A nanobody against an OmpR/PhoB-type domain

The target was an OmpR/PhoB-type domain-containing protein from the Patescibacteria group. Its site combined helical surface with neighbouring loops and the N-terminal stretch.

Target sequence: MTGSRTQLHFEENQIFLADLGIDFYFTKGEKQVLKLLITQKPMLTTRTQIAEALWNHTNEDYTDWALDQAIKRLRSKLVRLGLTANYIKTAKGKGYYVAC

Starting nanobody: QVQLVESGGGLVQAGGSLRLSCTASGRTSGITITAWFRQAPGKEREFLATVLNLVNETYYMDSVKGRFTISRDKGKNTVYLQMDSLKPEDTAVYYCTALEIGTDAKLYWGQGTQVTVSS

Here is the predicted structure of the unmutated complex.
């Protein structure tokens, strides 16, 4: 009858969990990454797209390590909200996605 | 099937303090976030503060940070909002909300408690 519908959604430039706006919880970069993942689900968001969302306007090079740490921290923050550890899924060597 | 009851509102002079309580009853085991909102007459609801139950971490809007403190008594299924250094601008109905995460996420609201701060 009902499957799991615990999902983040994006509306009017805000992130929601159910009807609760949770923008207060995320950095600007984290919000942009989540926006990409949510709007593109279930399709892949590439590592390049994530890096651009995090660092596009900083003129800084990023390392694979910095990107991996950003995703690790984002996953930890999602678990603290009560979502699962693998809400953001890995496509090894390619990027990340959120399932339907 | 969660009920939230706010209490502790009332009339207080500017500079004073109040402590609001939000007690949850029913099937409370799935509640992962508790938050306080307020709504002044003619204005939209405004988020104030939240506690993440799993890690007991708190977050505040800048307008109340340093004056308001959210805390949680797990044993009583109660979340508090300690409000210090109150200003007339804090006059509003204060609402408790709770987010339940299970098969679906659901947000519950209390009926609200009036806080009136006089000059």
């Amino acid at each position: 009858m009902t499957g799991s519908r615990t999902q983040l959604h994006f509306e009017e430039n805000q992130i929601f969990l159910a009807d609760l706006g949770i923008d207060f919880y995320f950095t600007k970069g984290e919000k942009q990454v989540l926006k990409l993942l949510i709007t593109q689900k279930p399709m892949l968001t590439t590592r390049t797209q994530i890096a651009e969302a995090l660092w596009n306007h900083t003129n800084e090079d990023y390392t694979d390590w910095a990107l991996d740490q950003a995703i690790k921290r984002l996953r930890s923050k999602l678990v603290r909200l009560g979502l699962t550890a693998n809400y953001i899924k890995t496509a090894k060597g390619k990027g990340y996605y959120v399932a339907c | 099937q969660v009920q939230l009851v706010e209490s502790g509102g009332g009339l207080v002079q500017a500079g004073g303090s109040l402590r609001l309580s939000c007690t949850a009853s029913g099937r409370t085991s799935g509640i992962t976030i508790t938050a306080w909102f307020r709504q002044a007459p003619g204005k939209e609801r405004e988020f104030l503060a939240t506690v993440l139950n799993l890690v007991n971490e708190t977050y505040y809007m800048d307008s109340v940070k340093g004056r308001f403190t959210i805390s949680r008594d797990k044993g009583k299924n109660t979340v508090y909002l300690q409000m210090d250094s109150l200003k007339p601008e804090d006059t509003a109905v204060y609402y408790c909300t709770a987010l339940e995460i299970g098969t679906d996420a659901k947000l519950y609201w209390g009926q609200g408690t009036q806080v009136t701060v006089s000059s």

All structures and binding outcomes here were computed, and none was measured. Numbering runs sequentially along each chain, not by an antibody scheme.

At the start, the binder's Ile33, Phe37, Leu99 and Leu107 gathered around target Leu20, while its Phe47, Thr50, Leu52 and Tyr59 covered target Phe24 and Tyr25. Binder Glu57 formed a salt bridge with target Arg80. Each step mutated the running best, which changed only when a variant outranked it.

The first step put serine in place of CDR2's Leu54, tyrosine in place of CDR3's Asp104 and arginine in place of CDR3's Leu107. The first two had grazed the target's Val79, Arg80 and Gly82 and its residues 2 to 6, respectively; Leu107 had rested on its Asp19 and Leu20. Here the mutations lowered predicted binding. No reliable pose emerged, though a charge beside Leu20 may have been costly.

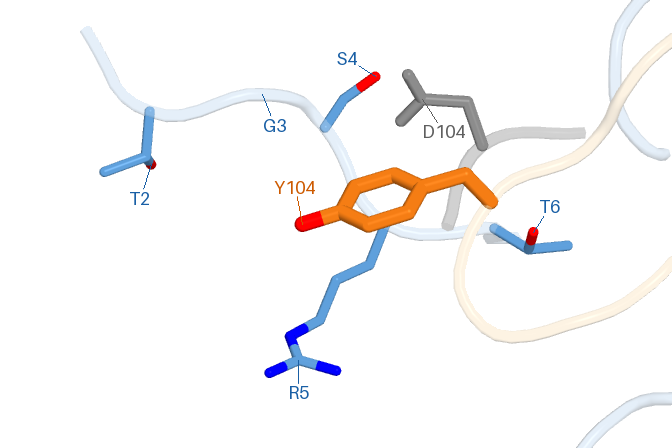
Tyrosine in place of Asp104 near target Thr2 to Thr6, with the old side chain gray, the new one orange and target residues blue. These views use one predicted model apiece and draw its polar contacts as dashes; the text goes by what most predictions agree on, which may be fewer bonds.

Next came phenylalanine in place of CDR2's Tyr59, which lay against target Phe24 and Tyr25, and alanine in place of Asp104. The pair was expected to leave binding about as it was. Phe59 kept both contacts, suggesting that the ring mattered more than the hydroxyl, although binder Ile101 and Gly102 lost hold of target Thr6.

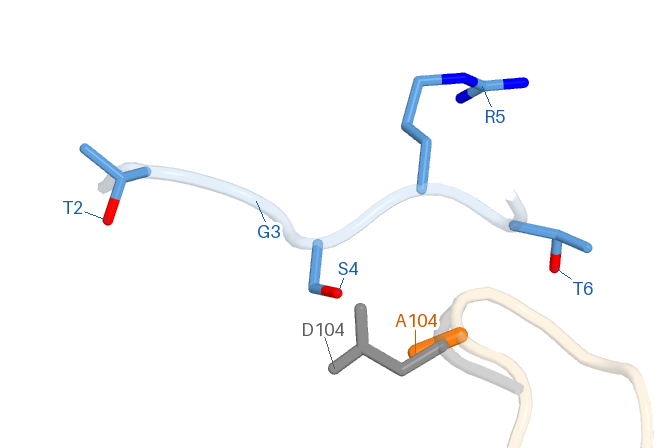
Alanine in place of Asp104, with target Thr2 to Thr6.

Step three tried tryptophan in place of CDR1's Thr32, glutamate in place of CDR2's Val55 and serine in place of CDR3's Gly102. These had hydrogen-bonded to the target's Leu81 backbone, leaned on its Arg80 and hydrogen-bonded to its Thr6, respectively. Were the binder to take these on, the predicted result would be a large loss of binding. Its placement became uncertain, so contacts offered no explanation.

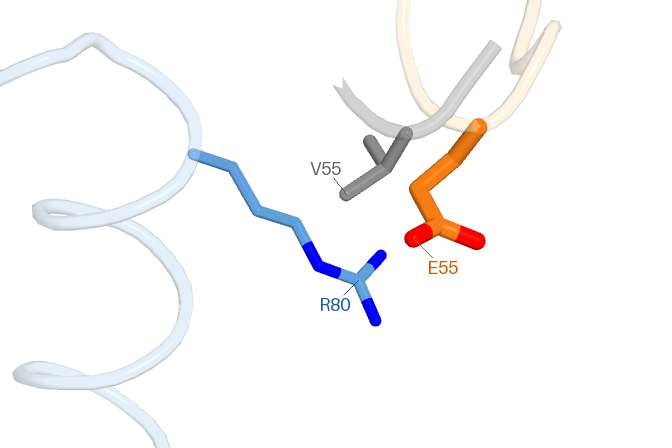
Glutamate in place of Val55, with target Arg80.

Step four put tyrosine in place of both Val55 and Leu107, the partners of target Arg80 and Leu20, and histidine in place of CDR3's Thr103, which brushed target Ser4 to Thr6. Here modelled binding fell. There was no dependable pose; the larger rings may have crowded the interface.

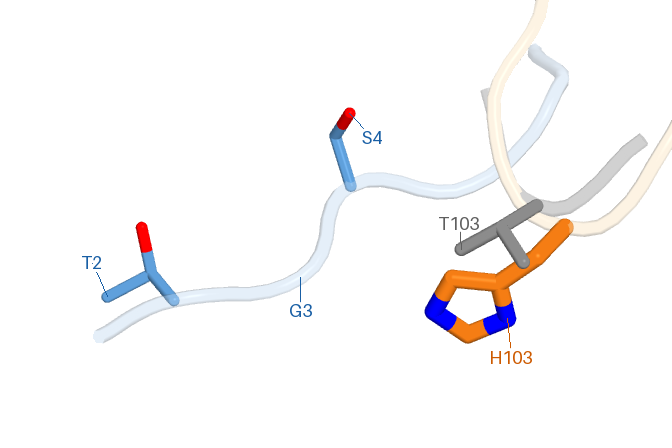
Histidine in place of Thr103, with target Thr2, Gly3 and Ser4.

Step five brought isoleucine in place of Thr32, threonine in place of Leu54 and lysine in place of CDR3's Ile101. Thr32 had bonded to target Leu81, Leu54 was peripheral, and Ile101 had sat against target Thr6 and Gly82. The set was expected to weaken binding. All three new residues made only glancing contact, and binder Leu52 left target Leu81, so looser packing was a plausible cause.

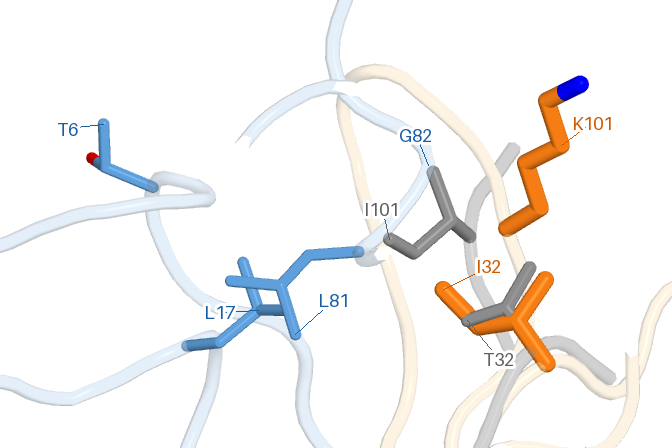
Lysine in place of Ile101 and isoleucine in place of Thr32, with target Thr6, Leu17, Leu81 and Gly82.

Step six used methionine in place of CDR2's Leu52, which touched target Tyr25 and Leu81, and proline in place of Leu107, beside target Asp19 and Leu20. With these, the predicted result would be a steep loss of binding. The pose was unresolved, perhaps because two hydrophobic contacts were disturbed together.

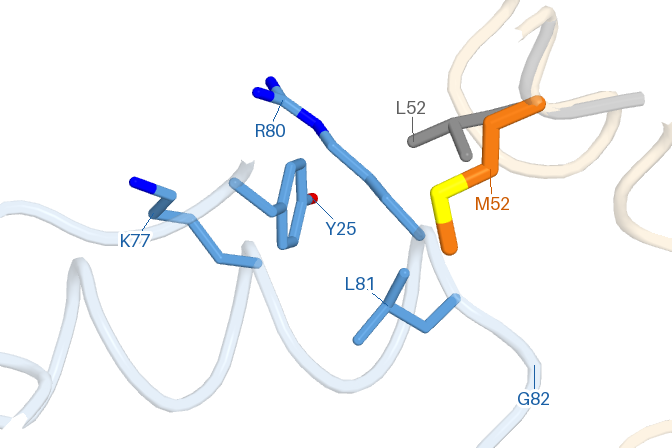
Methionine in place of Leu52, laid onto the earlier pose, with target Tyr25, Arg80 and Leu81.

Step seven stayed within CDR3, with leucine in place of Ile101, serine in place of Thr103 and tyrosine in place of Lys106. Ile101 had met target Thr6 and Gly82, while the others skimmed target Ser4 to Thr6 and Ala18, respectively. Here predicted binding rose, and the variant became the running best. Leu101 packed against target Gly82 and Leu83, Ser103 made a backbone hydrogen bond to target Gln7, and Tyr106 still only skimmed Ala18. The gains apparently outweighed losing binder Gly102's bond to target Thr6.

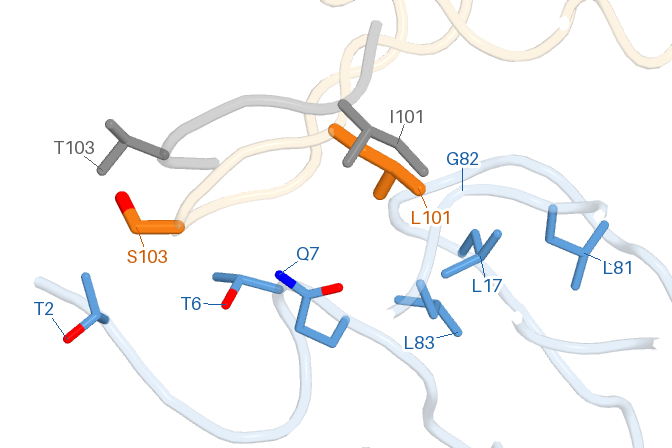
Leucine in place of Ile101 and serine in place of Thr103, with target Thr6, Gln7, Gly82 and Leu83.

Step eight put glutamate in place of Leu54 and threonine in place of Val55, both next to target Arg80. This was expected to weaken binding severely. No convincing pose remained, hinting that nonpolar contact suited this edge despite the arginine's charge.

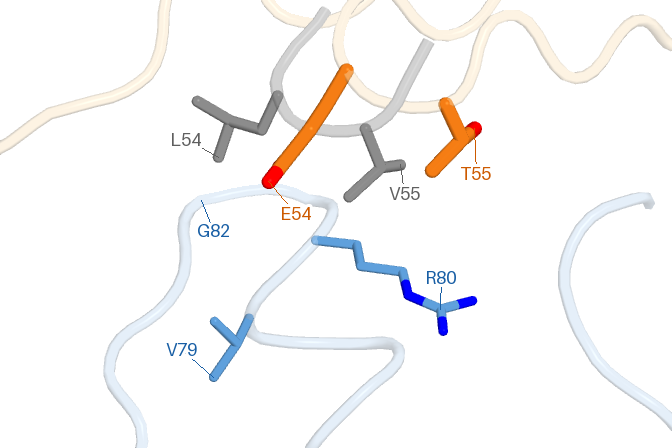
Glutamate in place of Leu54 and threonine in place of Val55, with target Val79, Arg80 and Gly82.

Step nine paired tryptophan in place of Val55, against target Arg80, with asparagine in place of Leu107, against target Asp19 and Leu20. Were the binder to adopt both, predicted binding would drop sharply. It could not be placed reliably; either added bulk or lost hydrophobic surface could have been responsible.

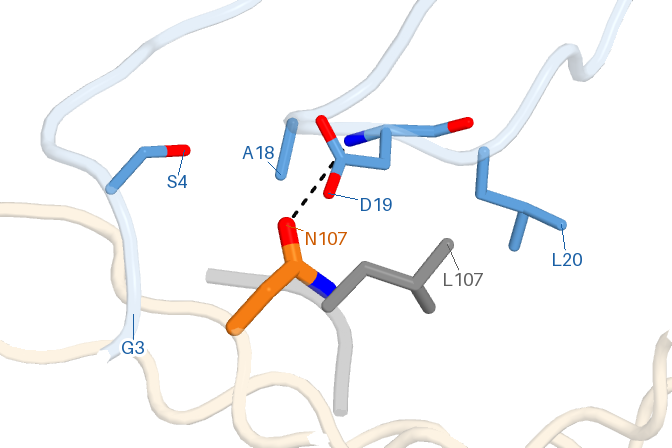
Asparagine in place of Leu107, with target Ala18, Asp19 and Leu20.

Step ten put valine in place of both Thr32 and CDR3's Leu99. Thr32 then contacted target Leu81 and Gly82, and Leu99 target Leu17. Here computed binding increased, and both mutations were carried forward. Val32 gave up the hydrogen bond and made only light contact, but Val99 reached target Leu17 and Leu20, and binder Ala105 settled on target Ala18. The hydrophobic patch may have fitted more closely.

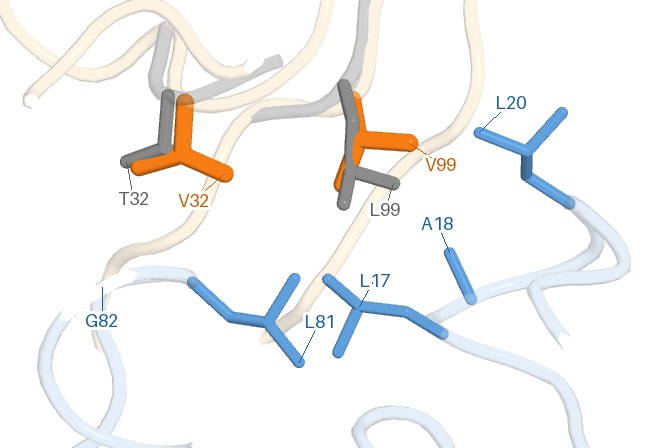
Valine in place of Leu99 and Thr32, with target Leu17, Leu20, Leu81 and Gly82.

Step eleven tried isoleucine in place of CDR1's Ala35, tyrosine in place of CDR2's Thr50 and tryptophan in place of Leu107. Ala35 had grazed target Leu20, Thr50 had packed against Phe24, and Leu107 against Asp19 and Leu20. The trio was expected to weaken binding greatly. No trustworthy pose was found, and since every side chain grew, overpacking seemed likely.

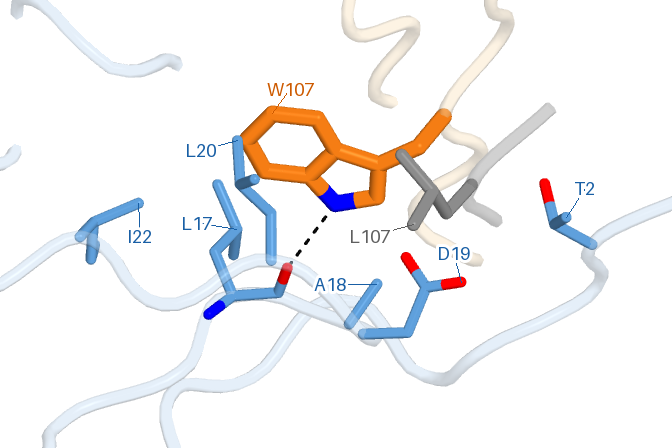
Tryptophan in place of Leu107, with target Leu17 to Leu20 and Ile22.

Step twelve introduced phenylalanine in place of CDR1's Ile33, which lay on target Leu17 and Leu20, glutamine in place of Ser103 and isoleucine in place of Tyr106. The latter two by then only brushed target Gln7 and Ala18. The predicted result would be a heavy loss of binding. Phe33 added target Leu81, binder Leu52 shifted from Leu81 to Arg80, and Gln103 had no steady partner. The ring may have displaced Leu52, but that scarcely explained so large a fall.

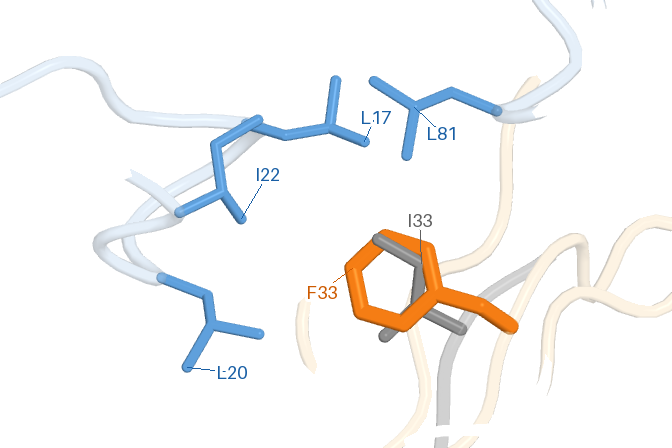
Phenylalanine in place of Ile33, with target Leu17, Leu20, Ile22 and Leu81.

Step thirteen put valine in place of CDR2's Asn53, which had no stable target contact, and threonine in place of Asp104, which skimmed target Gly3 and Thr6. Here predicted binding held roughly steady. Val53 stayed clear and Thr104 merely grazed target Ser4, so little had changed.

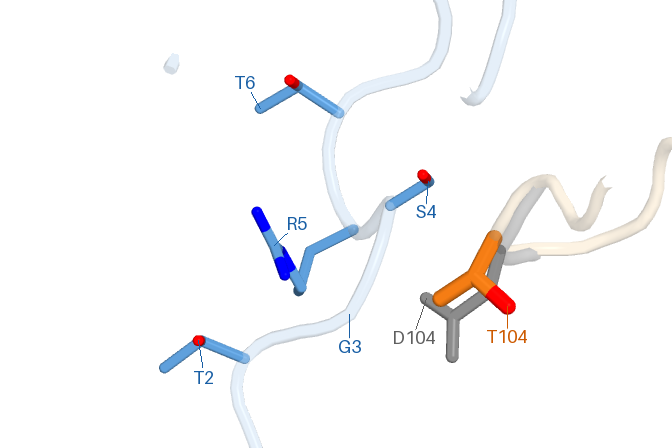
Threonine in place of Asp104, with target Thr2 to Thr6.

Step fourteen combined asparagine in place of CDR1's Gly30, which lacked a steady contact, with threonine in place of both Gly102 and the lightly touching Asp104. Gly102's backbone was then bonded to target Gln7. The combination was expected to improve binding and became the running best. Asn30 stayed uninvolved, but both threonines hydrogen-bonded to target Arg5. Binder Ala105 gained target Leu17, and Tyr106 engaged target Thr2 and Gly3. Since Thr104 had brought no gain in the previous step, the threonines may have worked together to order the target's N-terminus.

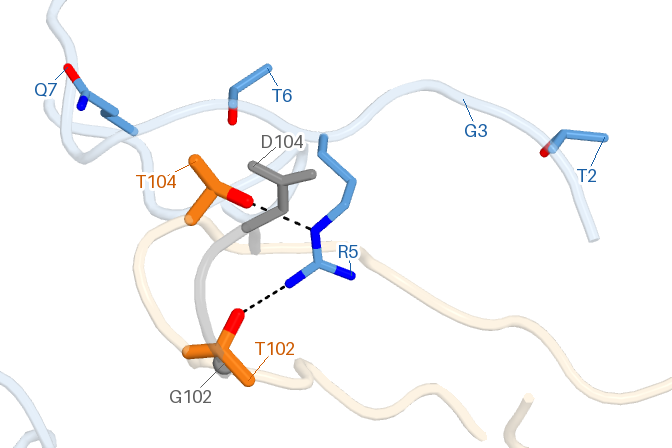
Threonine in place of Asp104 and Gly102, with target Thr2, Gly3, Arg5 and Gln7.

Step fifteen tried isoleucine in place of Val55, against target Arg80, with asparagine in place of Thr102 and serine in place of Thr104, both bonded to target Arg5. Were the binder to accept these, the modelled result would be weaker binding. Ile55 still met Arg80, but the Arg5 bonds vanished, along with binder Glu57's salt bridge and Tyr106's bond to target Thr2. Those polar losses were the likely cause.

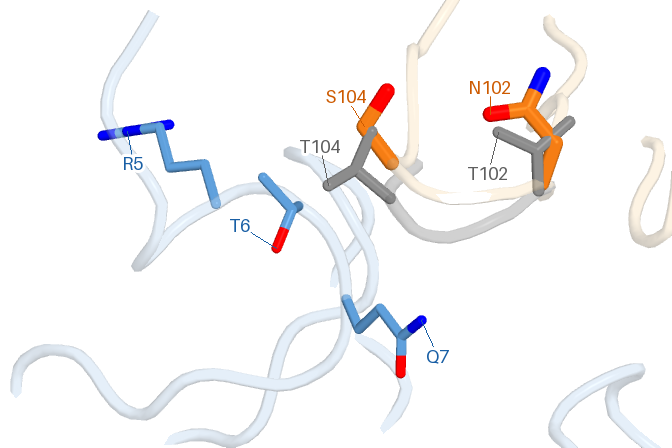
Serine in place of Thr104 and asparagine in place of Thr102, with target Arg5, Thr6 and Gln7.

Step sixteen put asparagine in place of CDR1's Thr34 and valine in place of Asn53, neither in steady contact, and leucine in place of Val99, on target Leu17 and Leu20. Here predicted binding stayed about level. Leu99 kept both partners, suggesting that either side chain could serve, although binder Tyr106 and Tyr108 left target Met1.

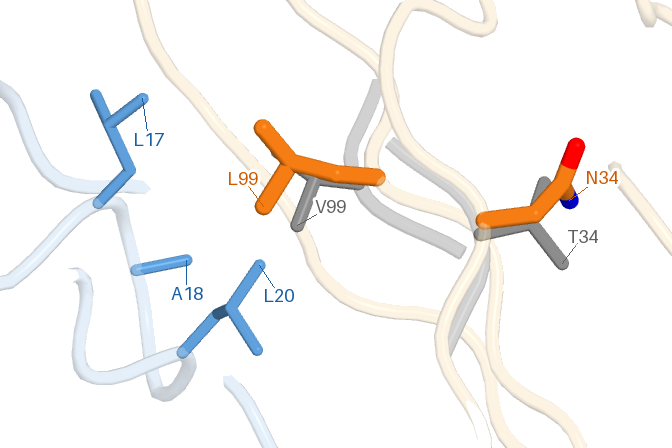
Leucine in place of Val99 and asparagine in place of Thr34, with target Leu17, Ala18 and Leu20.

Step seventeen brought phenylalanine in place of Tyr59, on target Phe24 and Tyr25, isoleucine in place of Thr102, bonded to target Arg5, and aspartate in place of Tyr106, which lay along target Met1 to Arg5. These were expected to weaken binding. Phe59 kept its contacts, Ile102 bonded through its backbone to target Gln7, and Asp106 hardly reached the target. Losing the ring and the Arg5 bond probably loosened the grip on the N-terminus.

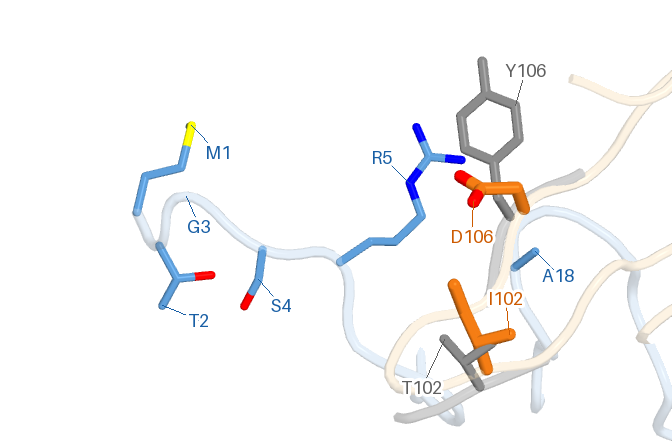
Aspartate in place of Tyr106 and isoleucine in place of Thr102, with target Met1 to Arg5 and Ala18.

The overall best was the design from step fourteen, with a confidently modelled interface and far better predicted binding than the start. It carried Asn30, Val32, Val99, Leu101, Thr102, Ser103, Thr104 and Tyr106.

Final nanobody: QVQLVESGGGLVQAGGSLRLSCTASGRTSNIVITAWFRQAPGKEREFLATVLNLVNETYYMDSVKGRFTISRDKGKNTVYLQMDSLKPEDTAVYYCTAVELTSTAYLYWGQGTQVTVSS

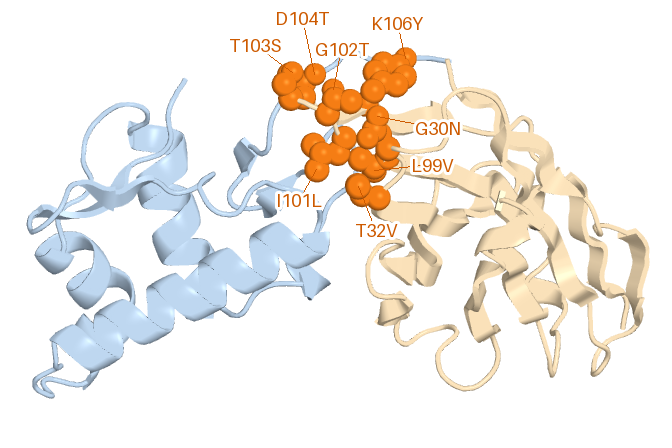
The final complex, with the target pale blue, the binder pale orange and side chains differing from the start as orange spheres.

The predictions favored moderate aliphatic side chains around target Leu17 and Leu20: the binder's Ile33, Leu107 and valine or leucine at 99, beside framework Phe37. Target Phe24 and Tyr25 suited the binder's Phe47, Thr50, Leu52 and an aromatic ring at 59. Target Arg80 took packing from binder Val55 and charge from Glu57, while target Gly82 and Leu83 suited binder Leu101. At the target's N-terminus, the models favored binder threonines at 102 and 104 and Glu100 around Arg5, with Tyr106 lying along the chain.

They disfavored added bulk at the hydrophobic centre, polar residues at binder positions 54 and 55, and giving up the Arg5 bonds. Every variant that replaced binder Val55 or Leu107 fared worse, though always alongside other mutations, so these warnings remain inferences.